# Substitutions in a minibinder against a Bacillota nucleotidyltransferase

The target was a polymerase beta nucleotidyltransferase domain-containing protein from Bacillota, possibly just one domain of it. The site lay mainly along a helical surface rich in aromatic and aliphatic side chains, with loops at its edges.

Target sequence: MLLEKILPVLERYNVHTCYLFGSRATGGAGPDSDVDLAVLFFPYDPTVHNLDLQVEMEAALSRTLHPLKVDLVFLQKEKITFRFEVISSGKVIYCRDHDERTDFEDIVVRDYLDFAPFLNRYYREMLEAIEGGEFFAE

Starting 93-residue binder: MSLKVEYIDENGEKVTATYKSRKEIASEFLEKQAKVFDEYGVGISEKFFEEVFERLLDILKRFSKKQLERFVASFPQALKELKKLLKEWKESR

A model of the two together, with the target as the first chain:
Amino acid sequence: MLLEKILPVLERYNVHTCYLFGSRATGGAGPDSDVDLAVLFFPYDPTVHNLDLQVEMEAALSRTLHPLKVDLVFLQKEKITFRFEVISSGKVIYCRDHDERTDFEDIVVRDYLDFAPFLNRYYREMLEAIEGGEFFAE
Amino acid sequence: MSLKVEYIDENGEKVTATYKSRKEIASEFLEKQAKVFDEYGVGISEKFFEEVFERLLDILKRFSKKQLERFVASFPQALKELKKLLKEWKESR
Repeated sequence: MLLEKILPVLERYNVHTCYLFGSRATGGAGPDSDVDLAVLFFPYDPTVHNLDLQVEMEAALSRTLHPLKVDLVFLQKEKITFRFEVISSGKVIYCRDHDERTDFEDIVVRDYLDFAPFLNRYYREMLEAIEGGEFFAE
Repeated sequence: MSLKVEYIDENGEKVTATYKSRKEIASEFLEKQAKVFDEYGVGISEKFFEEVFERLLDILKRFSKKQLERFVASFPQALKELKKLLKEWKESR
């Protein structure tokens, strides 16, 4: 149902992959929940895939799914932890080429796995220091 | 509660920070850290910060007012240390 409604918009804008994410992907959604969509373009070009296009596409998707509100993101412009969240907990609802999508997803996983050990160690050690009465100020 | 702290911020400027709750202190700390991660192109998920926030708030609930003042006064040095560690991490990749 969802894909059938939005497919003409996805095709019009040459979307390569569309993820459903957020509460509707993870099972916490009510009937009035926002529709959170993330898209990939191949090739991705930030001079073409810009804010003006994003606003235009979001409006088209919102009209198609009225009265539901659509939150659209261009996943390739997002930060690594958000990209990882979308690919790991979201659902692929449209994809032109599995190999191109999985190549993108492999890069996201690699970059996240490079970052996550640093992040987890930093906050674990920081919280332990604060709790133990050691502060960053001398 | 009501906490007022004067300190020298990360820009070398004297600031007065006022907090009505330990929750405000925890929120400000993590908001400042989130900006540093954003500057280095490594955004942090909302879910991760919610976990850190709850753990930090539990710690701060056990702090005296004097300990809270020391913690707030440490924000500039904590941000400097995070920037140093992030720079080192990016250079080692």

The binder met this surface with three helices and their connecting loops, one of which hydrogen-bonded to target T81. All structures and outcomes here came from computation, not from an assay. Each mutant was compared with the parent sequence, meaning the best design up to that point.

## Q33→M and A78→I

The predicted outcome of Q33→M and A78→I was a loss of binding. On binder helix 1, Q33 had hydrogen-bonded to target Y122 and Y123. Methionine, lacking the amide, rested on target M126 instead. On helix 3, A78 had grazed target Y122, whereas isoleucine reached F135. Binder S45 also lost its bonds to target T81 and E85, so the new greasy contacts may not have repaid the polar ones.

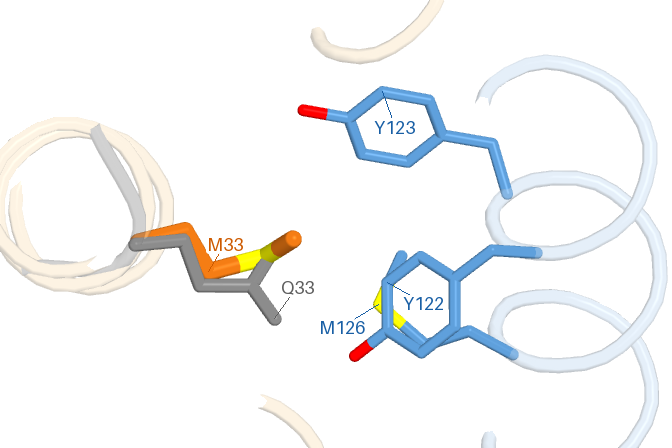
Q33→M near target Y122, Y123 and M126, with the old binder laid onto the new pose (old side chain gray, new orange, target residues blue). Throughout, dashed lines are the polar contacts of just the one model drawn; the text goes by what most predictions agree on, which may be fewer bonds.

## F29→S, Q33→Y and L86→R

Given F29→S, Q33→Y and L86→R, the model expected greatly diminished binding. The mutant could not be placed reliably. Binder F29 had covered target M126, and L86 had lain against target F118. Serine and arginine are poor partners for such nonpolar groups, and replacing the Q33 amide may have added to the cost.

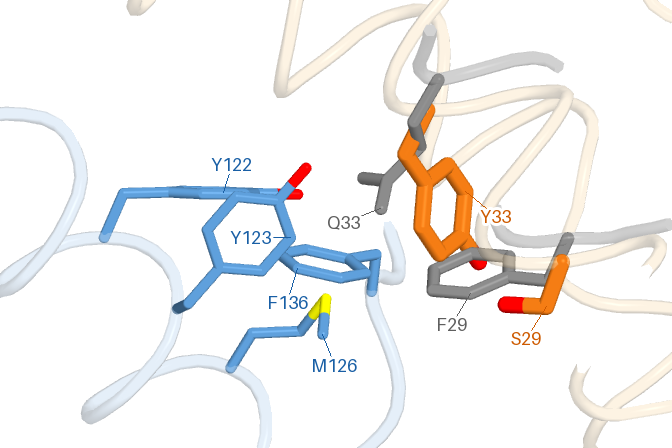
Q33→Y and F29→S with target Y122, Y123, M126 and F136.

## V36→I and F48→K

Computationally, the binder carrying V36→I and F48→K bound more favorably than the parent sequence. Binder position 36 had no consistent target contact with either side chain. On helix 2, F48 had leaned on target L119 and Y123. Lysine kept the Y123 contact and added a hydrogen bond to target N120, plausibly because a hydrocarbon stem with a polar tip suits this mixed patch. Both substitutions were carried forward.

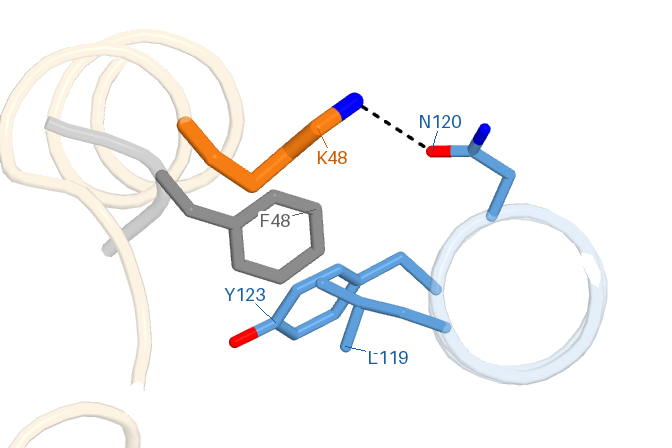
F48→K with target L119, N120 and Y123.

## I25→L, E31→N and F37→L

For I25→L, E31→N and F37→L on helix 1, the predicted result was a gain in binding. Binder positions 25 and 31 stayed clear of the target. F37 had spanned target F115, L119 and Y122, while leucine met only L119. Meanwhile binder Q33 regained its hydrogen bond to target Y123, and I44 picked up the same ring. The smaller side chain may have let its neighbors settle, though it was not tested alone. All three entered the parent sequence.

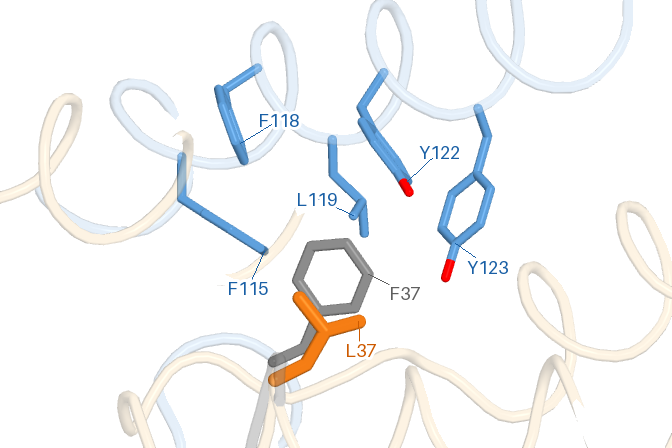
F37→L with target F115, F118, L119, Y122 and Y123.

## V52→W, R55→I and R93→Y

With V52→W, R55→I and R93→Y, expected binding fell sharply. Tryptophan extended binder position 52 from target Y123 to L119 and N120, and position 55 stayed on target L127. At the binder's C terminus, tyrosine replaced salt bridges to target D111 and D114 with a hydrogen bond and packing at D114. Binder V42 and G43 lost their backbone bonds to target T81, so added bulk and lost charge were both plausible causes.

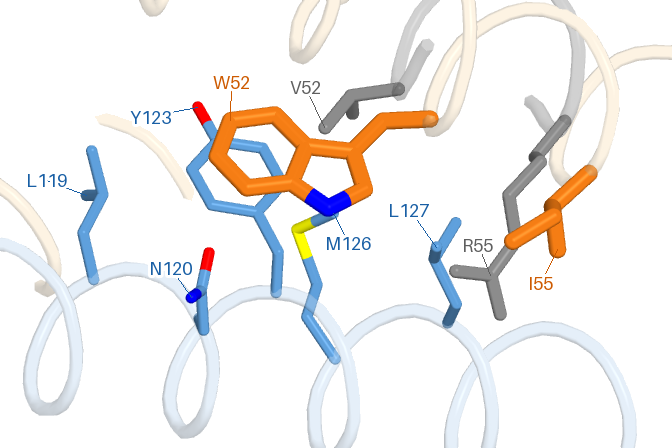
V52→W and R55→I with target L119, N120, Y123, M126 and L127.

## F71→S and L86→Y

In the calculation, the mutant with F71→S and L86→Y bound less well than the parent sequence. On binder helix 3, F71 had nestled against target I130, F135 and F136, but serine only brushed I130. Position 86 lost its hold on target F118. Binder F63 and R70 also left F136, suggesting that this hydrophobic cluster had loosened without the ring.

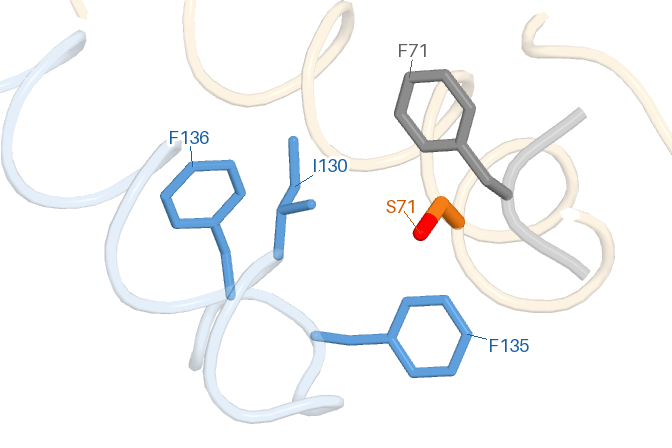
F71→S with target I130, F135 and F136.

## I44→V, E46→R and L86→Y

The computed outcome of I44→V, E46→R and L86→Y was stronger binding. In the binder loop, valine kept target L119 but gave up Y123, and position 46 only skimmed target E85 with either charge. This time Y86 lay against both target F115 and F118, where leucine had reached F118 alone. That aromatic packing may have helped, although the previous mutant showed it depended on context. All three were retained.

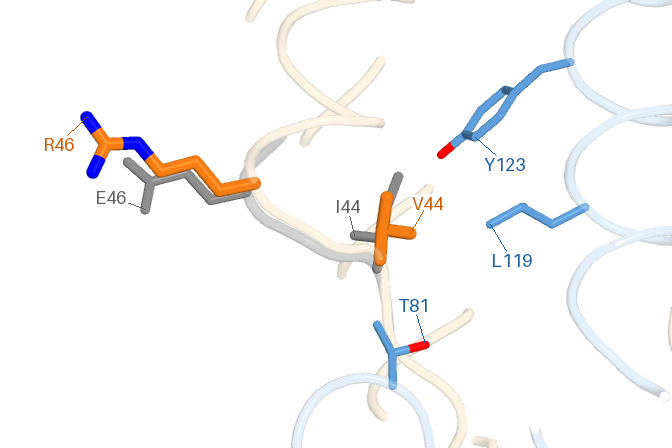
I44→V and E46→R with target T81, L119 and Y123.

## L37→F, G43→I and L85→Y

Given L37→F, G43→I and L85→Y, the model anticipated much weaker binding. Binder L37 had by now been only lightly engaged, whereas phenylalanine contacted target F118, L119 and Y122. Y85 kept leucine's contacts with target F118 and Y122 and added hydrogen bonds to R121 and E125. However, binder positions 42 and 43 lost their backbone bonds to target T81. A branched residue may not have fitted the loop shape that glycine allowed.

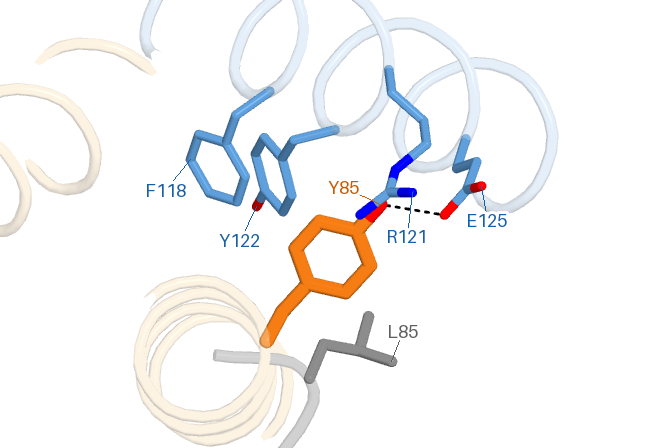
L85→Y with target F118, R121, Y122 and E125.

## F29→M and Q67→Y

Computationally, the binder with F29→M and Q67→Y compared unfavorably with the parent sequence. Methionine kept target M126 but exchanged I130 for F135, while binder position 67 touched target F136 before and after. A rigid ring may have filled the space at 29 better, but the contacts gave no clear explanation.

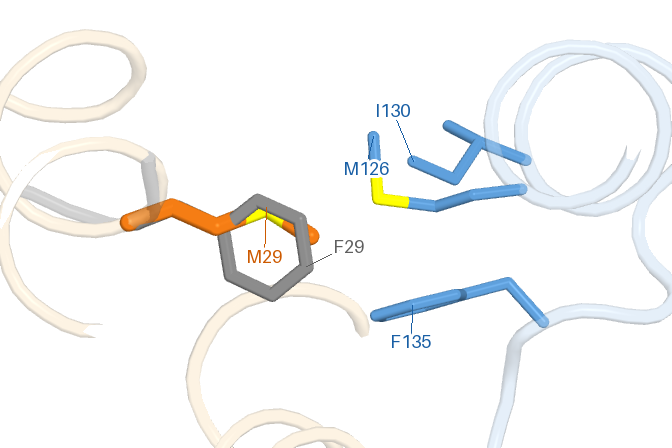
F29→M with target M126, I130 and F135.

## R55→Y and Y86→F

The predicted effect of R55→Y and Y86→F was a large loss of binding. Binder position 55 remained on target L127, though without its charge. Removing the hydroxyl at 86 preserved contact with target F118 but not F115, and binder V42 lost its backbone bonds to target T81. Either substitution could have disturbed how the binder sat.

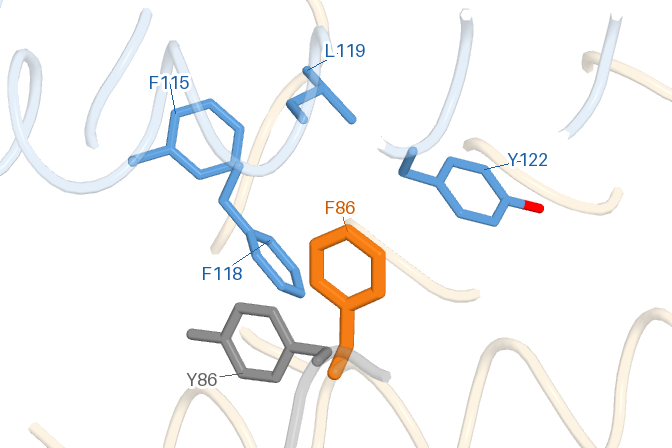
Y86→F with target F115, F118, L119 and Y122.

## L25→I, L37→F and V44→M

With L25→I, L37→F and V44→M, binding was expected to be far poorer. Binder position 25 still lay away from the target. F37 reached target F115, L119 and Y123, and position 44 moved from L119 to Y123, which binder K48 no longer touched. Two larger side chains may have crowded that tyrosine.

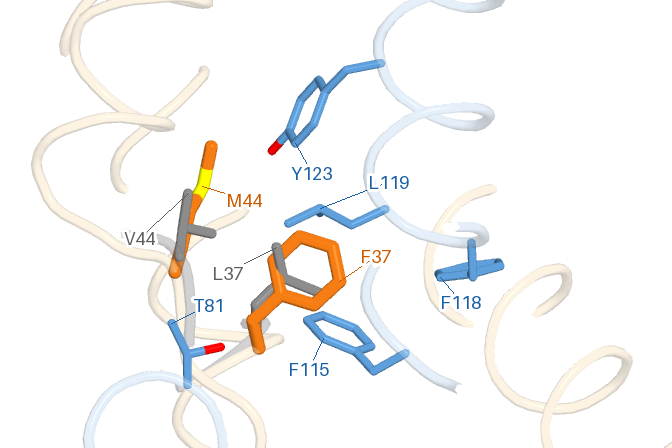
L37→F and V44→M with target T81, F115, F118, L119 and Y123.

## W89→I and R93→Y

As modelled, the mutant carrying W89→I and R93→Y bound far less favorably than the parent sequence. No dependable pose emerged. Binder W89 had covered target D114, F115 and F118, and R93 had formed a salt bridge with D114. Removing both the broad ring and the charge probably unmoored this end of the binder.

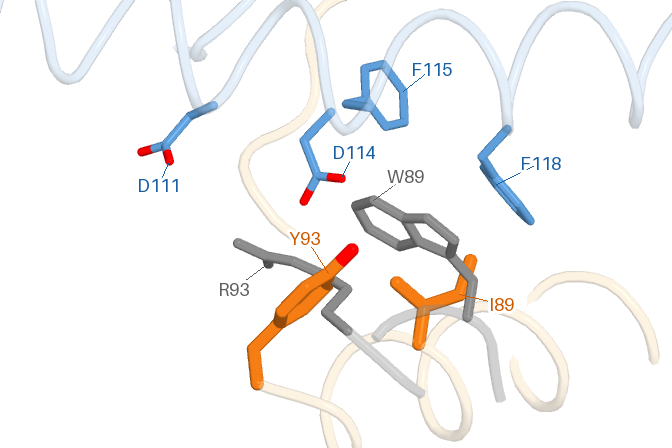
W89→I and R93→Y, laid onto the earlier design's pose, with target D111, D114, F115 and F118.

## A34→G, K48→G and R55→A

The predicted consequence of A34→G, K48→G and R55→A was a steep drop in binding. Binder position 34 had no stable target contact, and A55 still touched target L127. Glycine at 48 gave up both the bond to target N120 and the packing on Y123, and binder G43 let go of target T81. Two new glycines may also have destabilized the helices.

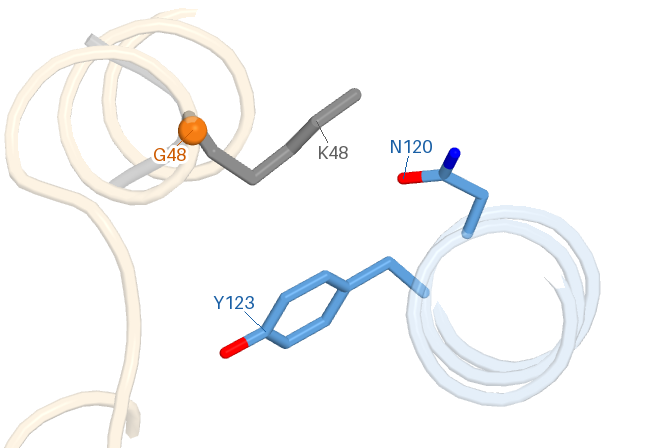
K48→G with target N120 and Y123.

## L30→R, V52→T and I59→L

Given L30→R, V52→T and I59→L, the model expected severely reduced binding. The mutant's placement was uncertain. Binder L30 had grazed target M126, V52 had sat on Y123 and L127, and I59 on L127 and E131. Adding a charge and a hydroxyl beside this largely nonpolar surface could have been costly, as could the altered branching at 59.

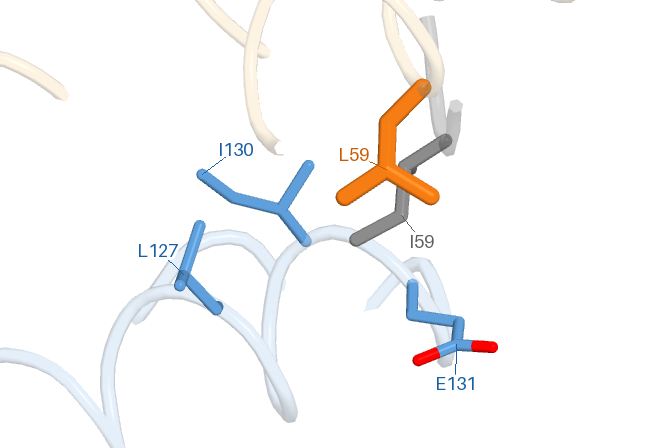
I59→L with target L127, I130 and E131.

## V52→A, R70→L and S74→P

Computationally, the binder with V52→A, R70→L and S74→P fell far below the parent sequence. It too lacked a trustworthy pose. Alanine offered less than valine to target Y123 and L127. Binder R70 had lain on target F136, and S74 against F135, F136 and A137, so a proline distorting helix 3 there was another plausible cause.

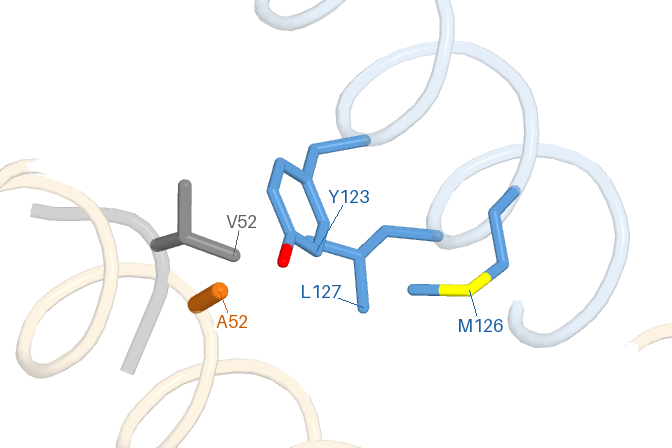
V52→A with target Y123, M126 and L127.

## Q33→M and L82→Y

The computed result of Q33→M and L82→Y was a large loss of binding. Binder M33 lacked glutamine's amide but made a backbone bond to target Y122 and packed against Y122 and M126. Y82 kept leucine's contact with Y122 and added packing and a hydrogen bond at M126. Yet binder G41 and V42 lost main-chain pairing with target I80 and T81, and Y86 left F115, perhaps because the extra bulk shifted the binder.

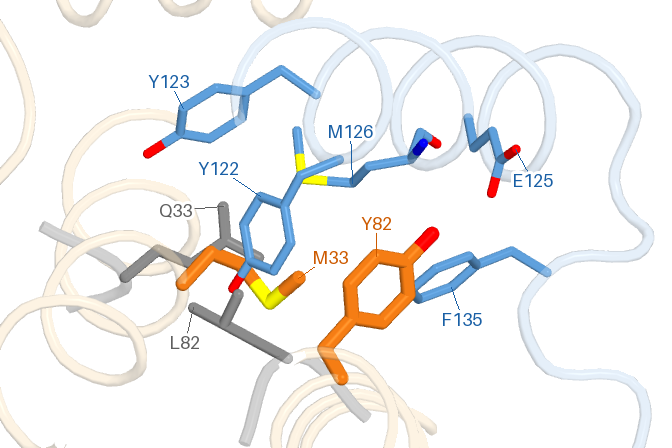
Q33→M and L82→Y with target Y122, Y123, E125, M126 and F135.

## The final design

The best design carried I25→L, E31→N, V36→I, F37→L, I44→V, E46→R, F48→K and L86→Y. It was predicted to bind far better than the starting binder, with a confidently modelled interface.

Final sequence: MSLKVEYIDENGEKVTATYKSRKELASEFLNKQAKILDEYGVGVSRKKFEEVFERLLDILKRFSKKQLERFVASFPQALKELKKLYKEWKESR

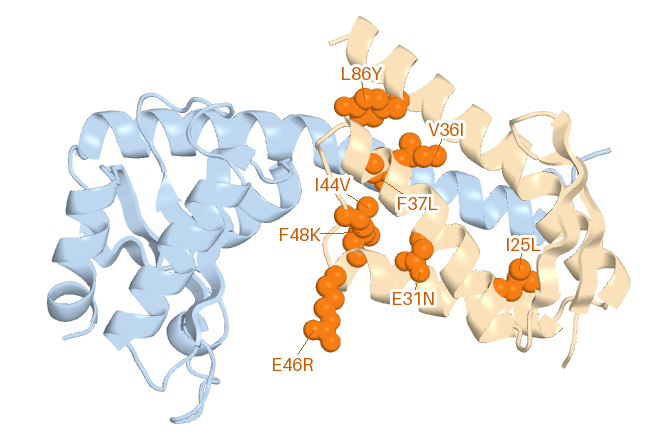
The final complex, with the target pale blue, the binder pale orange and side chains that differ from the start as orange spheres.

## What this target wants

Every mutant combined substitutions, so preferences at single positions remain inferences. The predictions favored a binder loop, G41 to G43, whose backbone paired with target I80 and T81. They also favored aromatic cover along the hydrophobic surface: binder Y86 and W89 on target F115 and F118, F29 on M126 and I130, and F71 on I130. Between these, modest aliphatic residues were preferred at binder positions 37, 44, 52, 59, 82 and 85.

The favored polar side chains each had a partner: binder Q33 with target Y122, K48 with N120, R62 with E131 and R93 with D114. Arginine at 55 also survived every attempted replacement.

The predictions disfavored trimming the aromatic anchors, putting glycine or proline into helices, and adding bulk around target Y122 and Y123. New side-chain contacts repeatedly failed to improve predicted binding when the backbone bonds to target T81 were lost.